The target is ribonuclease P protein component 3 from Euryarchaeota, a subunit of the enzyme that trims precursor tRNAs. Its site is a patch of loops bordered by helices and rich in arginine.

Target sequence: MHVFDGCVFPYPSGTVSIARYARELSSLGFSGCVAASMAPVNRIYDIPVWTARYLTEVPARLLSREAGRSVQVNDLVYVQAGDAGYNRNILTTQGVHVMTNLHTTPKDGFDRYCAQLAAEREIGVDLSVRPLIELRDGARQKVIRRYEEIFTLQNRYEFPIVLSSHASDITHLKSPREMIRLFSLVWKDENLLWESLESICRIKNRTGPVVEI

Starting minibinder, 93 residues: MSKKEELEEKIRKLMKIHFELMDLLYEAELNGMTEELKKEVKEKFKQAGEVLKEIDEKGKGVDWSTILKDLDSKEYIKKVKEFLKKLYNKYFN

The predicted pose of the binder on its target:
Amino acid sequence: MHVFDGCVFPYPSGTVSIARYARELSSLGFSGCVAASMAPVNRIYDIPVWTARYLTEVPARLLSREAGRSVQVNDLVYVQAGDAGYNRNILTTQGVHVMTNLHTTPKDGFDRYCAQLAAEREIGVDLSVRPLIELRDGARQKVIRRYEEIFTLQNRYEFPIVLSSHASDITHLKSPREMIRLFSLVWKDENLLWESLESICRIKNRTGPVVEI
Amino acid sequence: MSKKEELEEKIRKLMKIHFELMDLLYEAELNGMTEELKKEVKEKFKQAGEVLKEIDEKGKGVDWSTILKDLDSKEYIKKVKEFLKKLYNKYFN
Repeated sequence: MHVFDGCVFPYPSGTVSIARYARELSSLGFSGCVAASMAPVNRIYDIPVWTARYLTEVPARLLSREAGRSVQVNDLVYVQAGDAGYNRNILTTQGVHVMTNLHTTPKDGFDRYCAQLAAEREIGVDLSVRPLIELRDGARQKVIRRYEEIFTLQNRYEFPIVLSSHASDITHLKSPREMIRLFSLVWKDENLLWESLESICRIKNRTGPVVEI
Repeated sequence: MSKKEELEEKIRKLMKIHFELMDLLYEAELNGMTEELKKEVKEKFKQAGEVLKEIDEKGKGVDWSTILKDLDSKEYIKKVKEFLKKLYNKYFN
């Protein structure tokens, strides 16, 4: 079983060294993780650590350039989602592996067309567990409904879903089973949830998005 | 390579050294600051200082608002300098 935490934030955006994340995630039962970092990582840790360039606030016209630069340095490229037009640009940009933070974007930002593109390009849709834990009442219910809609689209179009803690501190980490339990509030197919914890490993082992001639 | 791209590469190199220092300090937290570990920290501290000098040089006349736009590069560099000062005072002063 190759379960990964799909996204953690080491220093400087978080409070924890990569070595500590790797040790703690190993003890929780993870096989690896993805660390958001602008820099490559050459050290050996308790579990495999892949780096992701985590792109935020990048104008659509610059996505291709930033993704192209990032794949020379990092293992993966994550892009923060926006409105529907921006998301379509993400999903058609060569060198992008994962779209993230959909729960913070307009409801119509990830539609059937986006789902088709994500499936065709095998671009992962990353879902953070933190809103399920940290939000309350109506705000939490909105995230649950948004995640349900994403899983409904995935059931039809079969794009990869990535599950992640988005930890910025040690206390944000969850074990694989805790992640499954929390996401069971959103989707009842436990097998799909376990497969979603493995998705990033499959994404990393592929070549980049298919280039059309 | 453009002047902007060279600066960005140096900032990424600084970040790599910074991560390595953070990892070494975590190891020191677990096992104590051994003589071997202290030597490694000194070497990385020296490397960080050298890279910072290069960043200062290459950063002259640069529009910093265009450098690694999703990172406040000047603020990050300032934080790394403060981190290095605290590290020096704790273990080498």

The binder's first helix lies across target residues Y11, A19, M38 and Y45, with a binder loop and the third helix alongside. All structures and changes in binding here are computed, not measured.

## Candidate 1

Q: What's the likely effect of E27M in the first helix with D70N in the loop?

A: Likely a loss in predicted binding. Binder E27 has no steady partner, while D70 forms a salt bridge with target R53 that neutral asparagine cannot keep. The candidate has no reliable pose, so we cannot say which replacement matters. We keep the starting design.

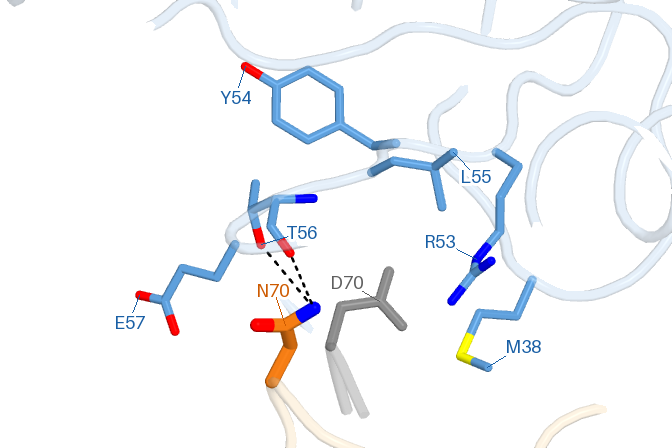
D70N, with the old side chain gray, the new one orange, and target residues including R53 and T56 blue. Throughout, dashed lines are the polar contacts of just the one model drawn; the text follows the consensus of the predictions, so the two can differ.

## Candidate 2

Q: Is binding worse or better with D23Q in the first helix?

A: Far worse, by prediction. Binder D23 forms a salt bridge with target R43 and hydrogen bonds to target Y45 and the backbone of A19. Glutamine is longer and uncharged, and probably cannot reproduce that network. No convincing complex emerges, and D23 stays.

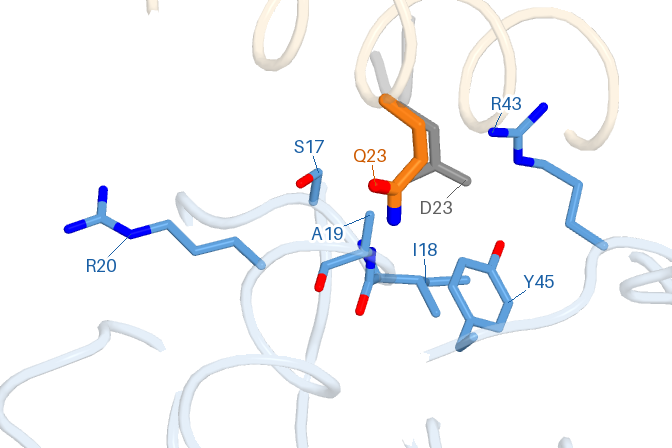
D23Q laid onto the earlier pose, near target A19, R43 and Y45.

## Candidate 3

Q: Is binding lower or higher after M22L and Y26W in the first helix and L68G in the loop?

A: Much lower, as modelled. Binder M22 rests on target Y11, binder Y26 lies against target A19, R20 and R23, and binder L68 grazes target M38 and R53. Reshaping any of these could spoil the fit. The candidate cannot be placed with confidence and is dropped.

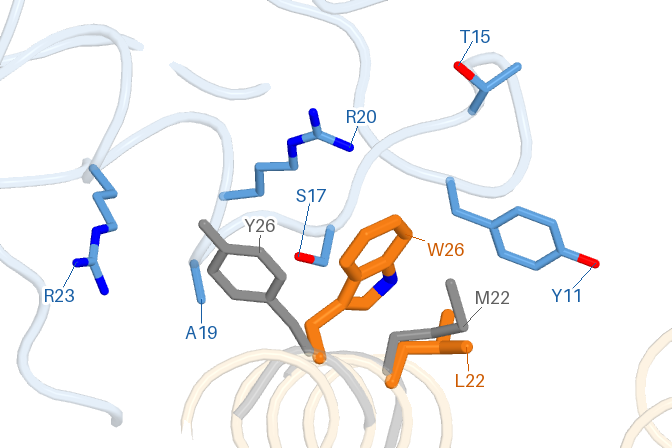
Y26W and M22L laid onto the earlier pose, near target Y11, A19, R20 and R23.

## Candidate 4

Q: Do K69E and D70N in the loop, with Y76W in the third helix, make a better binder?

A: No, a poorer one is predicted. Originally, binder K69 brushes target L62, binder D70 pairs with target R53, and binder Y76 sits on target P12. The new pose is uncertain. Both candidates with D70N fall behind, but neither tests it alone. The starting design stands.

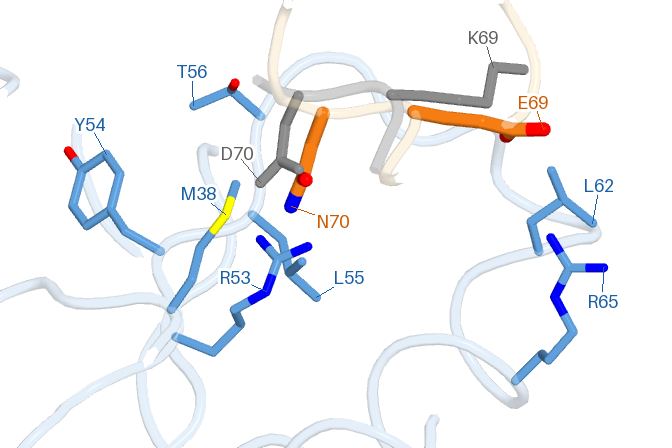
D70N and K69E laid onto the earlier pose, near target R53, L62 and R65.

## Candidate 5

Q: Is the first-helix combination M15I, M22S and D23H harmful or helpful?

A: Very harmful, the prediction suggests, and we discard it. The binder's two methionines cover target M38, A39 and Y11, and no dependable pose shows what their successors do. Serine offers less surface, and histidine lacks aspartate's negative charge. Given candidate 2, losing binder D23 may be explanation enough.

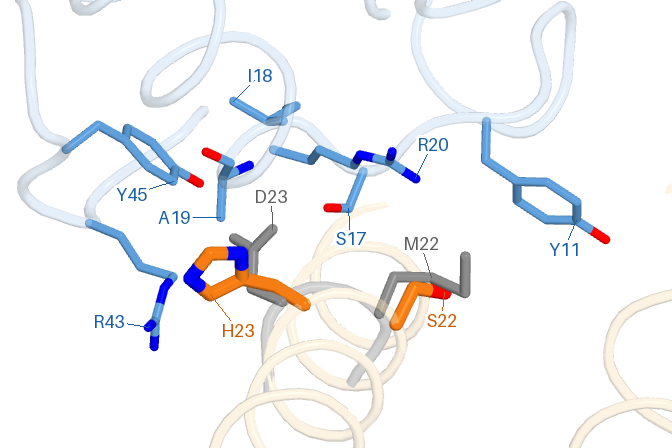
D23H and M22S laid onto the earlier pose, near target Y11, R43 and Y45.

## Candidate 6

Q: What is the net effect of E5A and Y26W in the first helix with L68E in the loop?

A: A large net loss in computed binding, with no trustworthy pose. Alanine cannot keep binder E5's salt bridge to target R69, tryptophan enlarges the ring facing target R20 and R23, and glutamate adds charge near nonpolar target M38. Any could contribute, and none is kept.

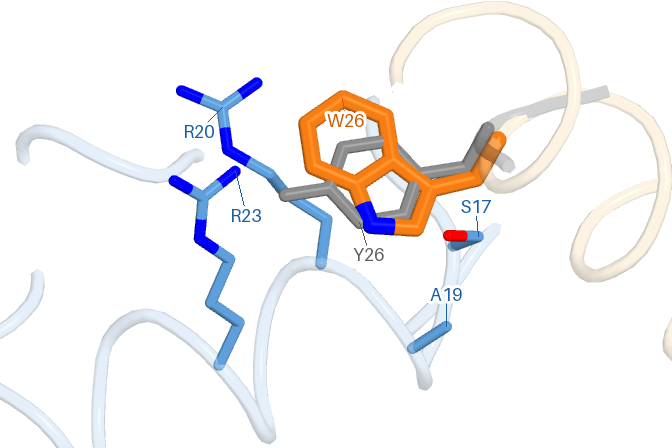
Y26W with target S17, A19, R20 and R23.

## Candidate 7

Q: What's the likely effect of the loop replacements L68F and D70G?

A: Likely a gain in predicted binding. Where leucine only grazes target M38, phenylalanine settles against it, and aromatic rings pair well with methionine. Glycine gives up the salt bridge to target R53 and just reaches target T56 and E57. Better packing may outweigh the lost bridge, though the replacements are not tested separately. Both enter the best design so far.

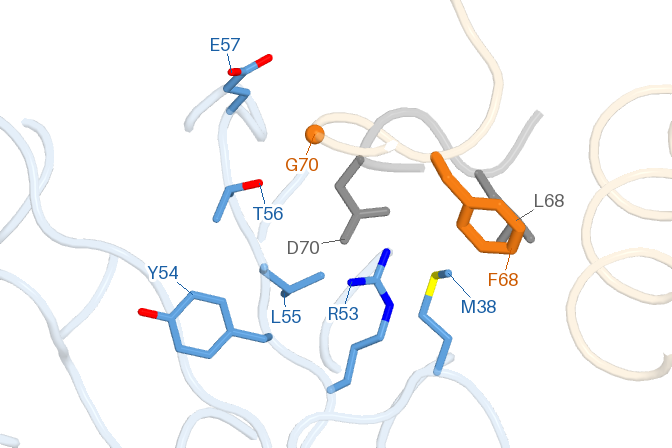
D70G and L68F with target M38, R53, T56 and E57.

## Candidate 8

Q: Is binding worse or better with L71Y in the same loop?

A: Far worse, as computed. Binder L71 also leans on target M38. A larger, more polar tyrosine may be hard to accommodate in the loop as it stands, but the pose is too uncertain to confirm that. The candidate is set aside.

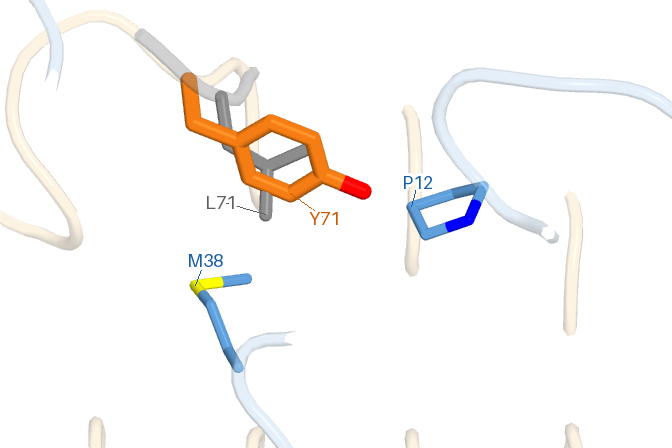
L71Y laid onto the earlier pose, near target P12 and M38.

## Candidate 9

Q: Is binding lower or higher after Y26T in the first helix?

A: Predicted binding is much lower. Binder Y26 spreads its ring across target A19, R20 and R23, and arginine offers a long side chain to lie against. Short, branched threonine probably cannot span that surface. No clear pose results, and we keep tyrosine.

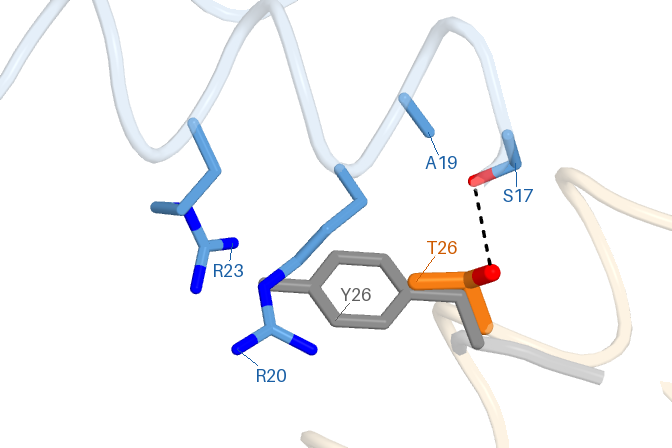
Y26T with target S17, A19, R20 and R23.

## Candidate 10

Q: Does F19Q in the first helix give a better binder than the best design so far?

A: Yes, a far better one by prediction. Phenylalanine presses against target Y11, I18, S37 and A39, whereas glutamine hydrogen bonds to S37. Binder D23 also gains a hydrogen bond to the backbone of target I18, while binder M15 loses touch with target A39. This spot seems to prefer a slimmer, polar partner, which may let the helix seat better. Q19 is carried forward.

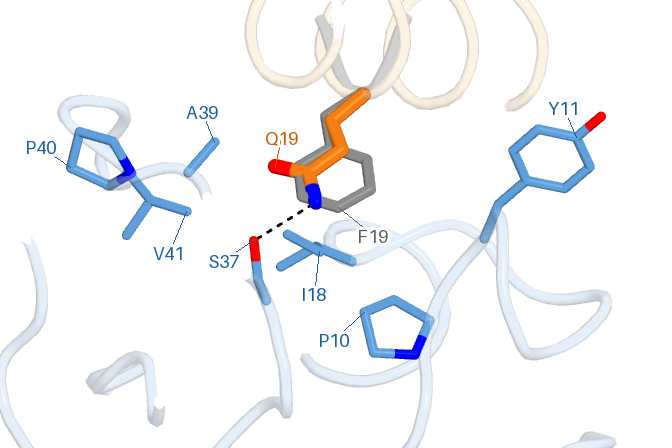
F19Q with target Y11, I18, S37 and A39.

## Candidate 11

Q: Is E27Q in the first helix harmful or helpful?

A: Neither, apparently: modelled binding is about the same. Binder E27 only skims target R43, and glutamine finds no lasting contact. The charge seems to contribute little here, and E27 stays.

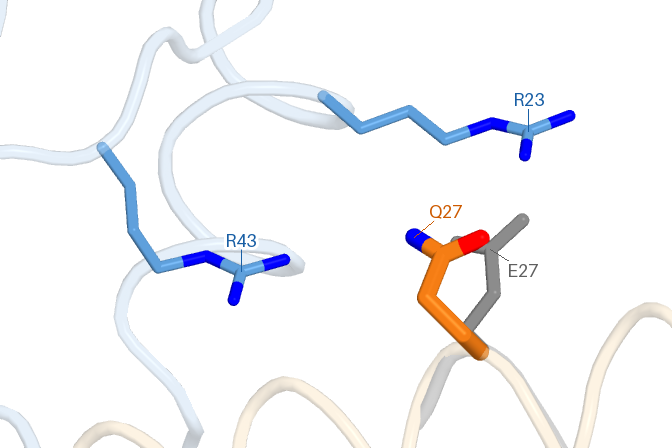
E27Q with target R23 and R43.

## Candidate 12

Q: What is the net effect of Y76Q in the third helix?

A: Essentially none is predicted. Both side chains rest on target P12, so a ring seems unnecessary. Binder H18 gains contact with target P12, and the backbone of binder G70 hydrogen bonds to target T56, yet these additions bring no clear benefit. The best design so far is unchanged.

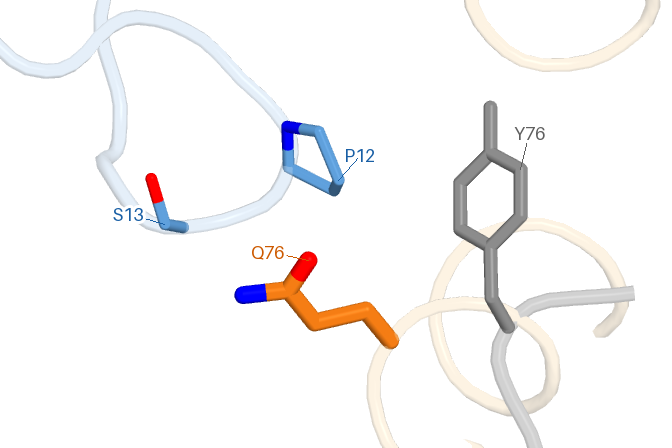
Y76Q with target P12 and S13.

## Candidate 13

Q: What's the likely effect of L30F in the first helix with F68G in the loop?

A: Likely a large loss in predicted binding. Binder position 30 meets target R23 with either side chain, but glycine at 68 abandons target M38. That lost packing is the more visible explanation, although L30F may share the blame. Neither is kept.

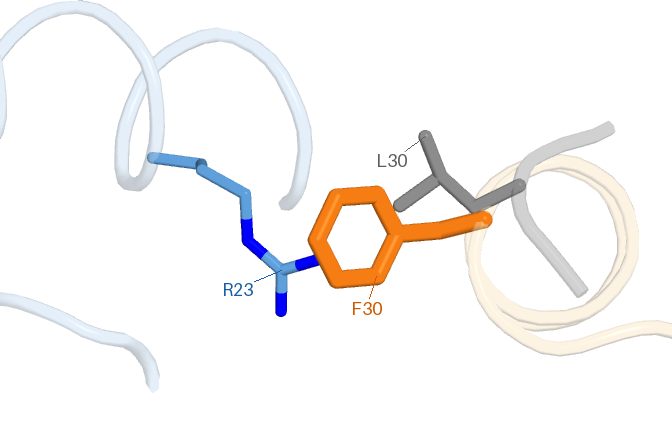
L30F with target R23.

## Candidate 14

Q: Is binding worse or better with Q19F and E27D in the first helix and F68N in the loop?

A: Worse, as modelled. Binder F19 recovers its old packing but forfeits the hydrogen bond to target S37. Binder D27 gains a salt bridge to target R43 as binder D23 loses its own, so the bridge merely moves. Binder N68 still touches target M38, and binder R12 and M15 pick up target A39. Candidate 10 makes Q19F a likely contributor, and we drop all three.

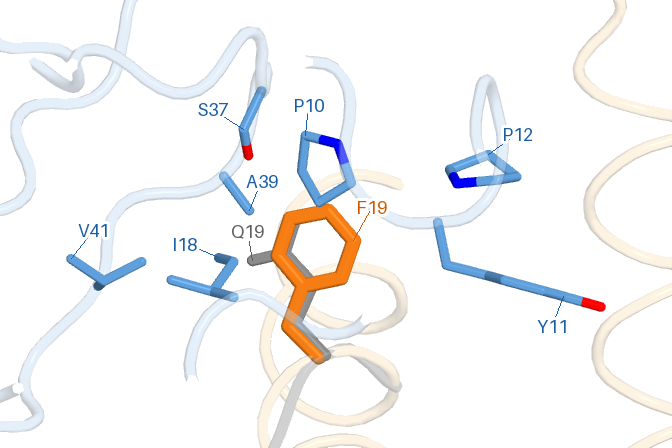
Q19F with target Y11, I18, S37 and A39.

## Candidate 15

Q: Is binding lower or higher after D23Y in the first helix and K69I in the loop?

A: It is expected to be much lower. Binder K69 makes only glancing contacts around target R53 and T56, whereas binder D23 ties together target R43, Y45 and the backbone of I18 and A19. Bulky, neutral tyrosine probably cannot fill that role. The candidate lacks a reliable pose and is dropped.

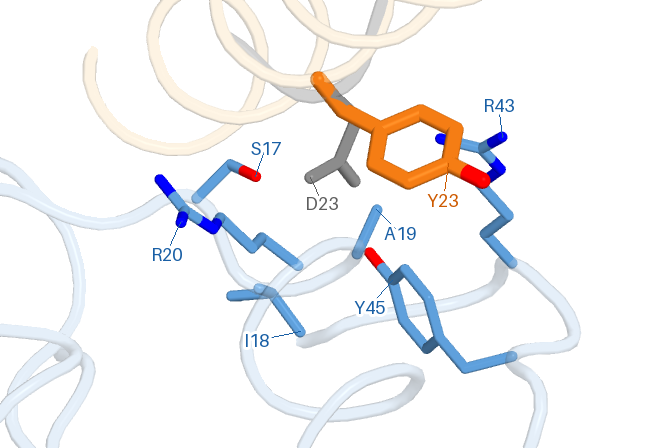
D23Y laid onto the earlier pose, near target I18, A19, R43 and Y45.

## Candidate 16

Q: Do K69P and L71Y in the loop, with Y76Q in the third helix, make a better binder?

A: Yes, by prediction, and all three are kept. Binder P69 nestles against target L62 and E66, where lysine has only faint contacts elsewhere. Binder Y71 and Q76 retain their predecessors' contacts with target M38 and P12, respectively. Binder M15 and H18 now reach target P12, and binder Q19 adds a hydrogen bond to the backbone of target P40.

Recall that L71Y alone is predicted to be far worse, and Y76Q alone neutral. Proline may stiffen the loop into a shape that accommodates tyrosine, but Q19 has also arrived since candidate 8, so no single replacement earns the credit.

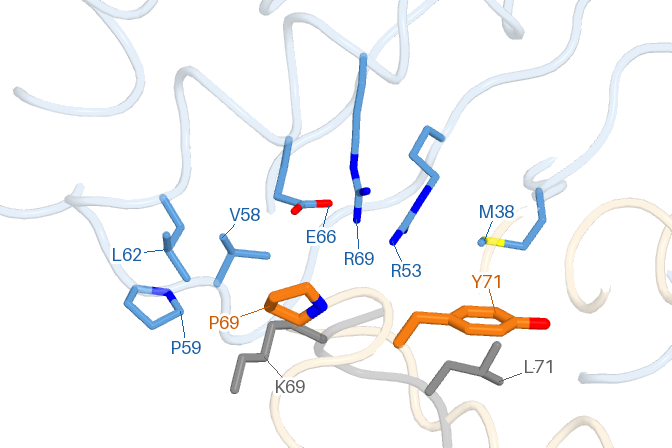
K69P and L71Y with target M38, L62 and E66.

## What the target wants

Candidate 16 is the best overall and is predicted to bind far better than the start. It carries F19Q, L68F, K69P, D70G, L71Y and Y76Q.

Final sequence: MSKKEELEEKIRKLMKIHQELMDLLYEAELNGMTEELKKEVKEKFKQAGEVLKEIDEKGKGVDWSTIFPGYDSKEQIKKVKEFLKKLYNKYFN

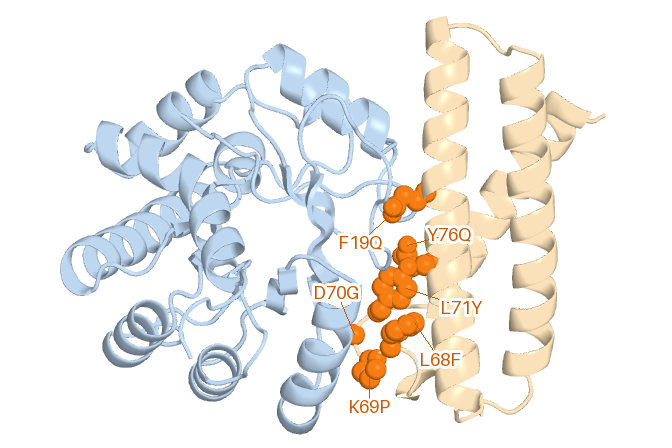
The final complex, with the target pale blue, the binder pale orange and the side chains that differ from the start as orange spheres.

On the binder's first helix, the predictions favor two polar anchors and a ring. Glutamine at 19 bonds to target S37 and the P40 backbone. Aspartate at 23 bonds to target Y45 and the I18 and A19 backbone, beside R43. Tyrosine at 26 covers target A19, R20 and R23. Around them, binder M15, H18, M22 and the third helix enclose target Y11 and P12.

In the binder's loop, the predictions favor a large nonpolar side chain at 68 against target M38, with F68, P69, G70 and Y71 best treated as a set. Binder positions 27 and 76 accept glutamine with little predicted change.

They disfavor a longer or bulkier neutral residue at binder position 23, threonine at 26, a return to phenylalanine at 19, and Y71 without its accompanying replacements. Tryptophan at 26 and glycine or polar residues at 68 also look unpromising, though they appear only in combinations.